Engineer: The target is a DUF6876 domain-containing protein from Hyphomicrobiales.

Target sequence: MTTRKKLNPAIMAQFTGSETFYRYGLAGDILFTEGVKYVADIAGAYWLLDIICIANVYEPKVRAEEFQLWVLCVGDNATSIVTCDDGNGNIVYEQVLNFTDFPEPGIRLYFCNGTILLPSEY

Starting nanobody, numbered sequentially along the chain: EVQLVESGGGLVQAGGSLRLFCAASGFTVSSYVMAWLRQAPGKRREWVALILPFGRKYYADSVKDRFTISRDNAKNTVSLQMNSLKPEDTAIYFCARFSVGEPVLWGQGTQVTVSS

Predicted complex (target, then binder):
Amino acid sequence: MTTRKKLNPAIMAQFTGSETFYRYGLAGDILFTEGVKYVADIAGAYWLLDIICIANVYEPKVRAEEFQLWVLCVGDNATSIVTCDDGNGNIVYEQVLNFTDFPEPGIRLYFCNGTILLPSEY
Amino acid sequence: EVQLVESGGGLVQAGGSLRLFCAASGFTVSSYVMAWLRQAPGKRREWVALILPFGRKYYADSVKDRFTISRDNAKNTVSLQMNSLKPEDTAIYFCARFSVGEPVLWGQGTQVTVSS
């Protein structure tokens, strides 16, 4: 059993921009910010970045959106759902997850200009 | 200590089937994007199939409907079922593990030869 770490809201709020960007090699030039790296490290959530990156390669409806809102919603029993919408409420990607140890209630991430970022970093 | 070992390659006639296996050690395959790639002589390594941590699968157009990627979490293996094989499928097949922020982990490959 792995002890799940919590995301500290005060630390999260301090990510308002990024000077260092991290490259995801599978999808070419997709980058992610320092804030996203913090979340992935603390929550063990690189799998979420994998989903976003792979969807941008293989899902035409996702690729078509210059701005993407990615939402992970985590329920009480560790079941959850990942969605992407076009910024207007139209869902273009949806995947139910049987289990995750990501902290409730989940997280919102943006994708634009080839970069995954926190809303606070937009 | 972290490694991928492919097996199941061999010689098969066109129209035949073959199943490749990829055994992982030092990590849990269900936590990563796992993929099969292949490299024919004189060509670049090309994408064949991948499976995401929660089971969504993607295939190259050239193998769609003929190949199936699968994961066995109890055995910590990934497999590739290859049906309706063509001479063009002749290649060294590699298993790979992908993750953001880590180098790609490659197996050593297994040869598949499809005779006409």

Analyst: All structures and binding changes discussed here are computed predictions, not measurements.

Engineer: Does binding rise after R56V+Y58E+S99A in the nanobody?

Analyst: No, predicted binding falls sharply, and the candidate has no reliable placement. In the starting design, binder R56 forms a salt bridge with target E59, while binder Y58 hydrogen-bonds to that glutamate and rests against target I54 and Y58. Removing the positive charge and putting an acid beside E59 probably hurts, though the substitutions cannot be judged separately.

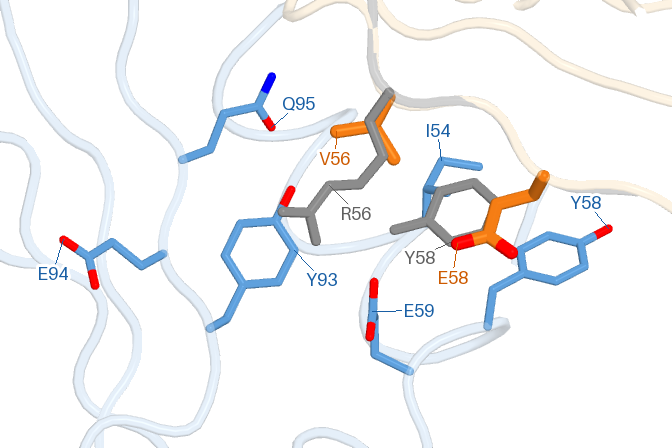
Binder Y58E and R56V, laid onto the earlier pose, with old side chains in gray, new ones in orange and target residues including I54, Y58, E59 and Y93 in blue. Only one of the repeated predictions is pictured each time, with dashes for its possible hydrogen bonds; the text follows the consensus of the predictions, so the two can differ.

Engineer: Where does S31W stand relative to the starting design?

Analyst: Ahead in predicted binding, so it becomes the best design so far. The serine in CDR1 only grazes target W47, whereas tryptophan lies against both target W47 and F99. A broad ring plausibly covers this aromatic patch better. Hydrogen bonds also appear from the backbones of binder P53 and V100 to target Q95 and D50, respectively.

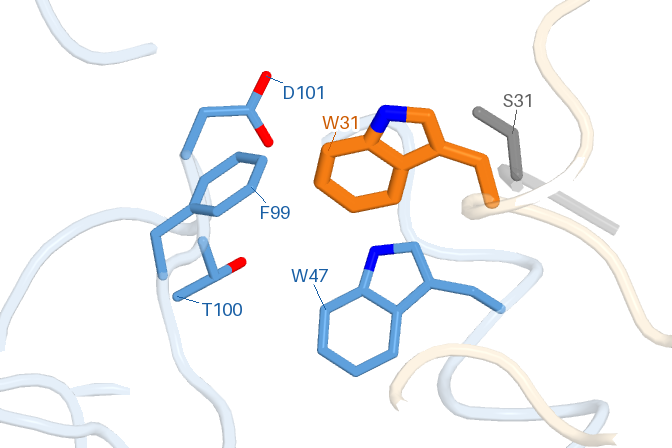
Binder S31W with target W47, F99, T100 and D101.

Engineer: Is F54M+Y58R+V100N a stronger or weaker binder than the best design so far?

Analyst: Much weaker, by prediction, with no dependable bound structure. Binder F54 normally meets target W47 and L97, binder Y58 covers target I54 and Y58, and binder V100 sits among target Y24, F32, Y46 and L49. Losing the rings could be costly, as could burying a polar asparagine in that hydrophobic cluster.

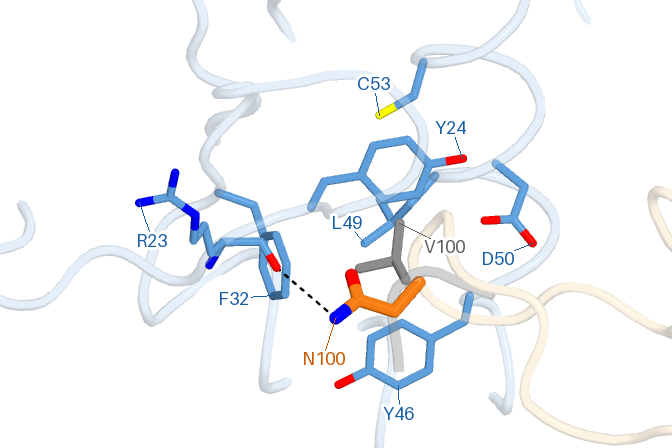
Binder V100N with target Y24, F32, Y46, L49 and D50.

Engineer: Does binding rise with L50I+Y58T?

Analyst: No, it is predicted to drop steeply, and the new contacts are uncertain. Binder L50 and Y58 both lean on the target helix at I54 and Y58. Isoleucine branches differently from leucine and threonine is much shorter than tyrosine, so the pair may cover the helix poorly and lose the hydrogen bond to target E59.

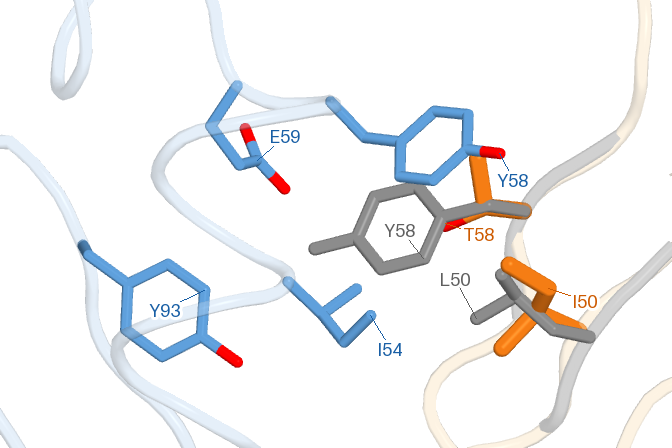
Binder L50I and Y58T, laid onto the earlier pose, with target I54, Y58, E59 and Y93.

Engineer: Where does F98W+S99R stand against the best design so far?

Analyst: Ahead in the predictions, and both substitutions carry forward. In CDR3, tryptophan keeps the phenylalanine's contact with target L26. Where serine hardly reached the surface, arginine lies along target Y46 and forms a salt bridge with target D50. That pairing is a plausible contributor, although neither substitution is isolated. The backbone bond from binder P53 to target Q95 disappears.

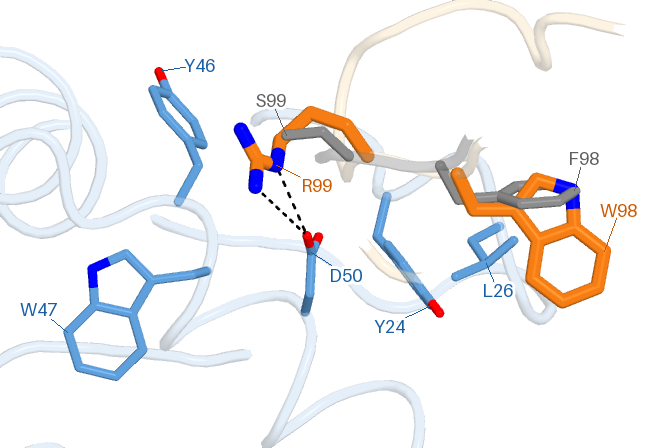
Binder F98W and S99R with target Y24, L26, Y46, W47 and D50.

Engineer: Is the P103E candidate stronger or weaker?

Analyst: Stronger, as modelled, so it is the new best design so far. The proline has no lasting contact, and glutamate only brushes target I11, Q14 and F15. The binder shifts, its W98 leaving target L26 and its V100 leaving target Y46. These contacts do not explain the gain.

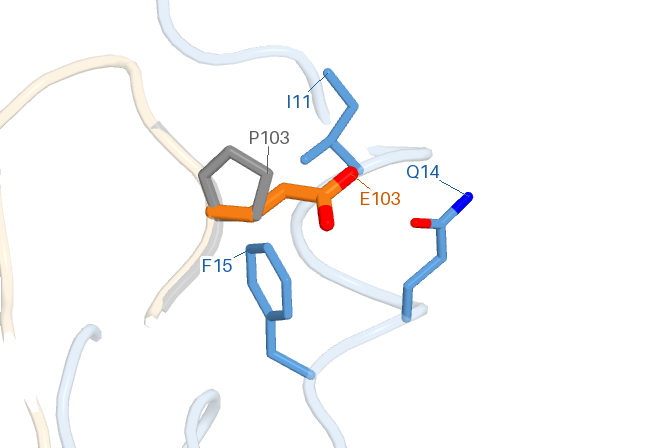
Binder P103E, with the old binder laid onto the new pose, beside target I11, Q14 and F15.

Engineer: Does binding rise after L52D+R56K?

Analyst: No, predicted binding stays about flat, and the pair is not kept. Binder position 52 trades packing against target I54 for a hydrogen bond to target Q95. Lysine preserves the salt bridge with target E59 but lacks arginine's hydrogen bonds to target E94 and Q95. As the binder moves, it gains packing elsewhere on target I51, I54 and Y24 and loses some on target W47, so the changes may cancel.

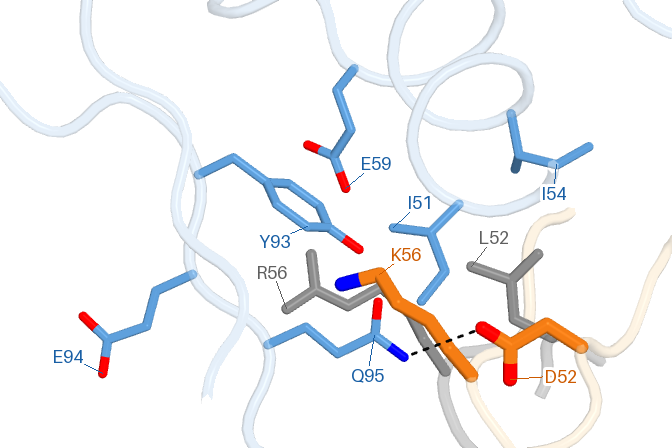
Binder L52D and R56K with target I51, I54, E59, Y93 and Q95.

Engineer: How does Y32H+R56N compare with the best design so far?

Analyst: It falls behind in predicted binding. Histidine loses the tyrosine's faint contact with target D50. Asparagine hydrogen-bonds to target Y93 and touches target Q95, but being neutral it cannot keep the salt bridge with target E59. That loss may matter, though the second substitution and a shifted pose cloud the cause.

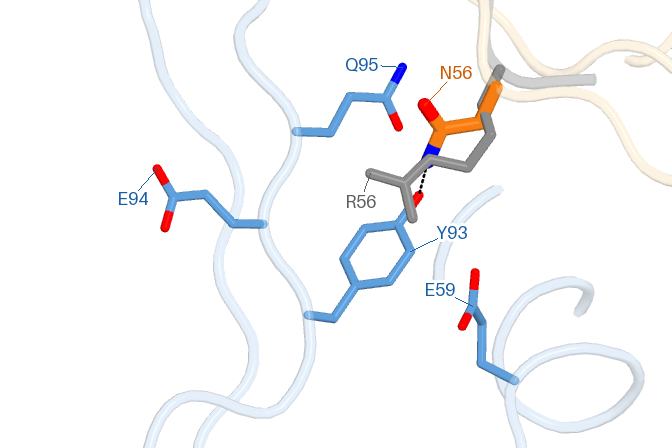
Binder R56N with target E59, Y93, E94 and Q95.

Engineer: Does R99N+V100Q make a stronger or weaker binder?

Analyst: A far weaker one is predicted, with no trustworthy pose. Binder R99 had paired with target D50, and binder V100 had nestled against target F32, L49 and C53. Neutral, polar amides probably suit neither the acid nor the nonpolar pocket as well.

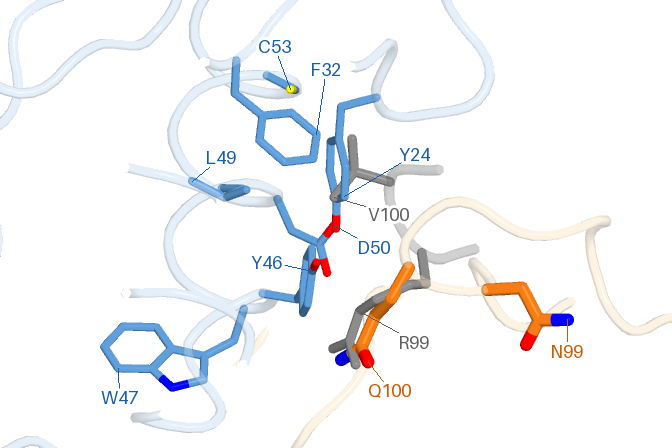
Binder R99N and V100Q with target F32, Y46, L49, D50 and C53.

Engineer: Does binding rise with L52D alone?

Analyst: No, computed binding falls. Aspartate again exchanges contact with target I54 for a hydrogen bond to target Q95, and binder W31 and P53 come away from target W47. Since L52D+R56K comes out level, lysine at binder position 56 appears to offset the aspartate's cost.

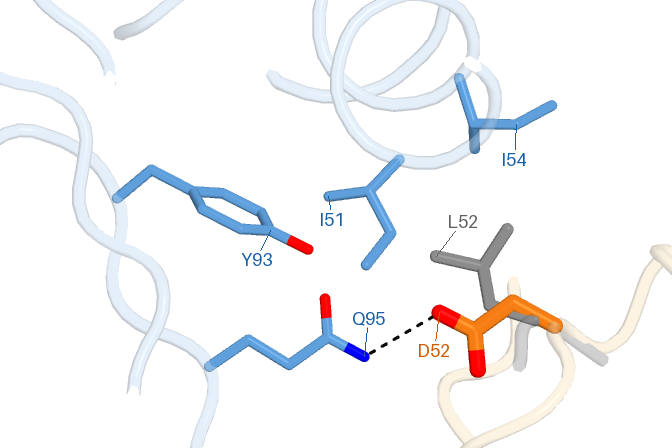
Binder L52D with target I51, I54, Y93 and Q95.

Engineer: Where does A35M stand?

Analyst: About level with the best design so far in the predictions, so it is left out. Alanine skims target F21, while methionine reaches target L26, and the shifted binder adds packing through its L50 and W98. The extra contact brings no clear benefit, for reasons the structure does not reveal.

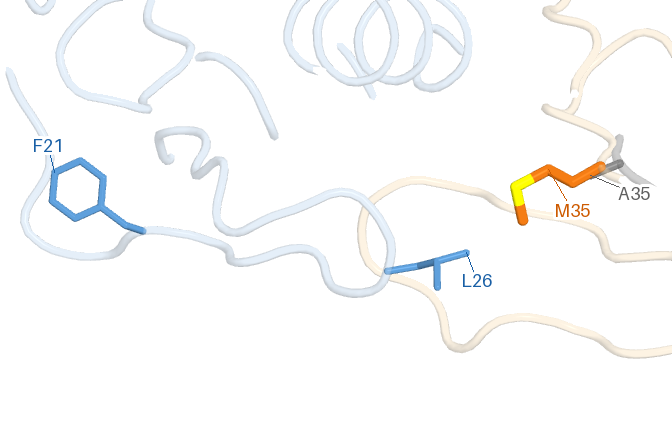
Binder A35M with target F21 and L26.

Engineer: Is L52V stronger or weaker?

Analyst: Neither, it is predicted to be about on par, and leucine stays. Valine touches target I54 just as leucine does, with some contacts rearranging elsewhere. A smaller aliphatic side chain seems able to do the same job.

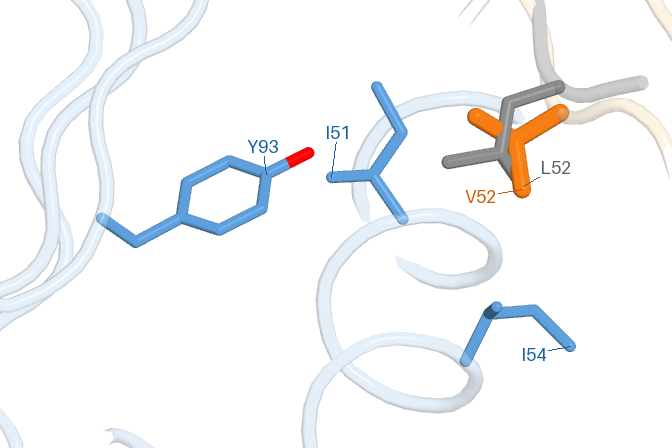
Binder L52V with target I51, I54 and Y93.

Engineer: Does binding rise after L50G+V104D?

Analyst: No, modelled binding falls a long way. Glycine gives up the leucine's packing against target Y58. Binder position 104 goes from a valine glancing off target F15 to an aspartate pressed against target L26, and binder W31 slips off target W47. A gap by the helix and a charge against a nonpolar side chain could both contribute.

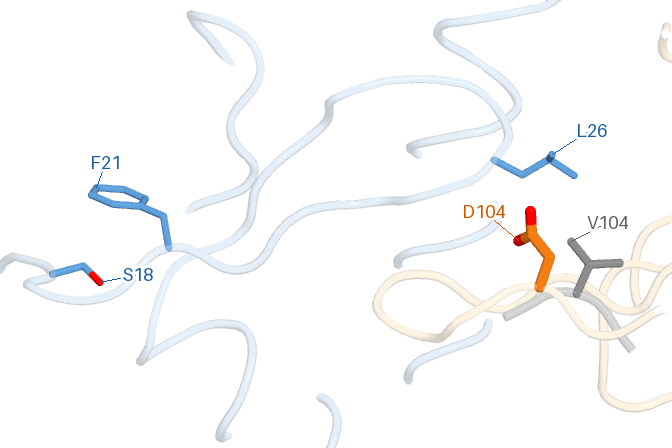
Binder V104D with target S18, F21 and L26.

Engineer: Where does L52D+R56K+K57I stand relative to the best design so far?

Analyst: Ahead in predicted binding, and all three carry forward. As before, binder D52 bonds to target Q95 where leucine had met target I54, and binder K56 keeps the salt bridge with target E59. Only K57I separates this candidate from the level L52D+R56K, so it appears to supply the gain in this setting. Yet neither lysine nor isoleucine there makes steady contact with the target, which leaves the effect unexplained.

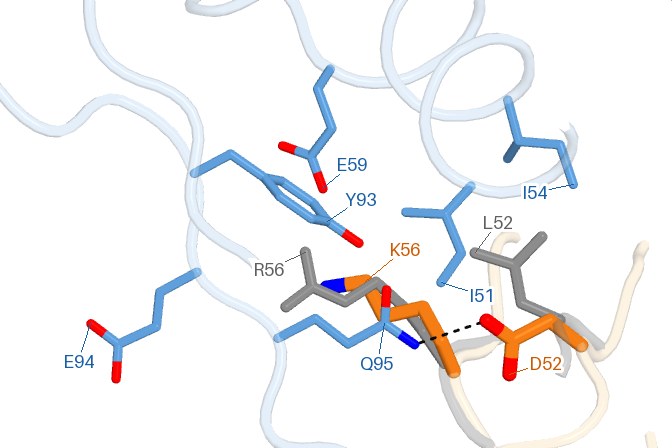
Binder L52D and R56K with target I51, I54, E59, Y93 and Q95.

Engineer: Is L50K a stronger or weaker binder than that?

Analyst: Much weaker in the predictions, with no convincing bound arrangement. Binder L50 lies against target I54 and Y58, and lysine would probably bury a charge on that hydrophobic face. As a lone substitution, it points directly to this position's importance.

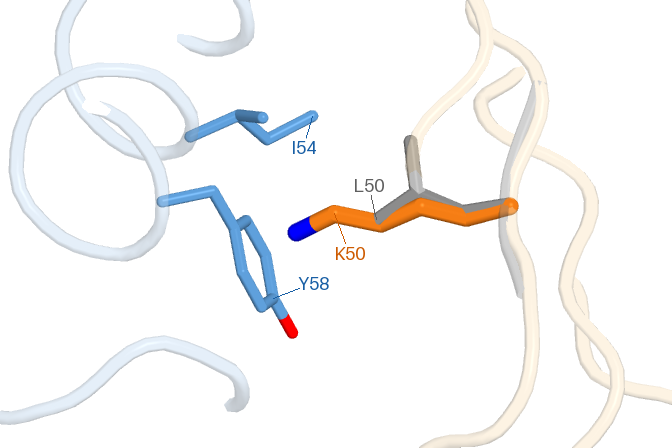
Binder L50K, laid onto the earlier pose, with target I54 and Y58.

Engineer: Does binding rise with D52F?

Analyst: No, it is predicted to fall heavily, and the pose is unresolved. Phenylalanine cannot make the aspartate's hydrogen bond to target Q95. However, leucine and valine are tolerated without that bond in earlier candidates, so crowding by the ring is a likelier explanation.

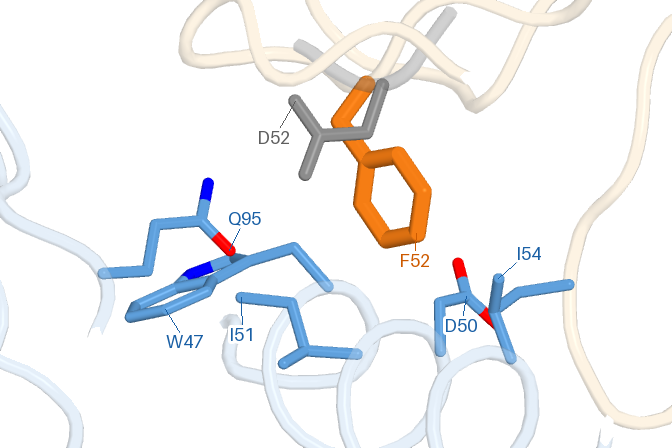
Binder D52F with target W47, D50, I51, I54 and Q95.

Engineer: Where does V33R+W98Y stand?

Analyst: Far behind the best design so far, by prediction, and without a reliable placement. Binder V33 fits against target D50 and I54, where arginine may be too long despite the nearby acid. Binder W98 hydrogen-bonds to target Y24 and spreads over target L26, D50, C53 and I54, a surface tyrosine may fill less well. Either substitution could be responsible.

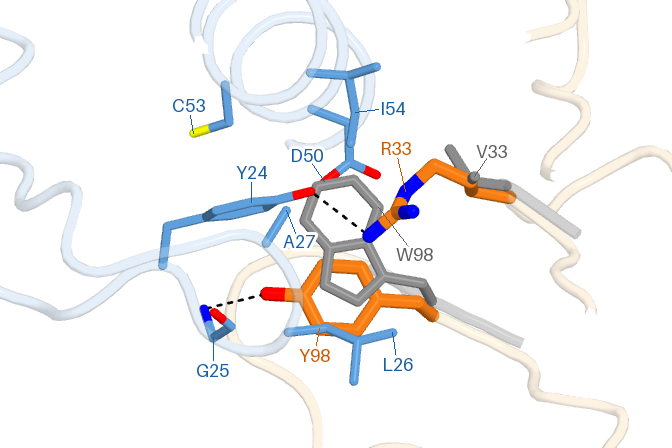
Binder V33R and W98Y with target Y24, L26, D50, C53 and I54.

Engineer: Which design is best overall?

Analyst: The one carrying S31W+L52D+R56K+K57I+F98W+S99R+P103E. It is predicted to bind far better than the starting nanobody, and its interface is modelled with confidence.

Final sequence: EVQLVESGGGLVQAGGSLRLFCAASGFTVSWYVMAWLRQAPGKRREWVALIDPFGKIYYADSVKDRFTISRDNAKNTVSLQMNSLKPEDTAIYFCARWRVGEEVLWGQGTQVTVSS

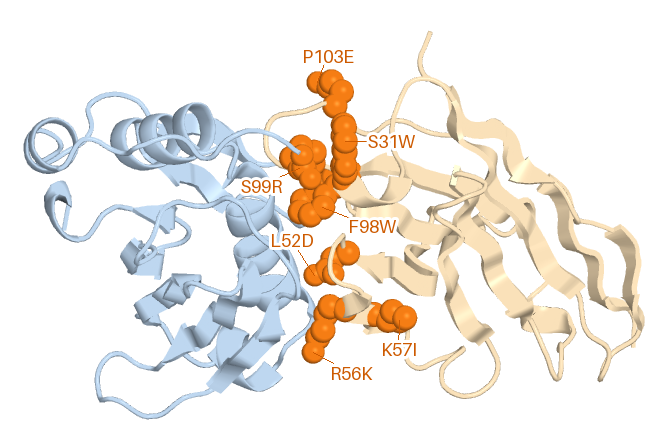
The whole final complex, with the target in pale blue, the binder in pale orange and side chains that differ from the start as orange spheres.

Engineer: What does this target want from a binder?

Analyst: The predictions favor hydrophobic cover for the target helix around I54 and Y58, supplied by binder V33, W47, L50 and Y58. They also favor aromatic rings, with binder F54 against target W47, I51 and L97, and binder W98 beside target Y24 and L26. Compact, nonpolar binder V100 fills the pocket by target F32 and L49. Positive side chains at binder positions 56 and 99 pair with target E59 and D50, respectively.

Binder position 52 does best with a modest size, either aliphatic or aspartate when accompanied by K56 and I57. Tryptophan at binder position 31 helps when introduced, although its packing does not persist in the final pose, and binder I57 and E103 help without a clear explanation from contacts.

The predictions argue most directly against lysine at binder position 50 and a bulky ring at 52. Less certainly, because those substitutions come in groups, they disfavor replacing binder Y58, making binder V100 polar, or removing either positive charge that faces the target's acids.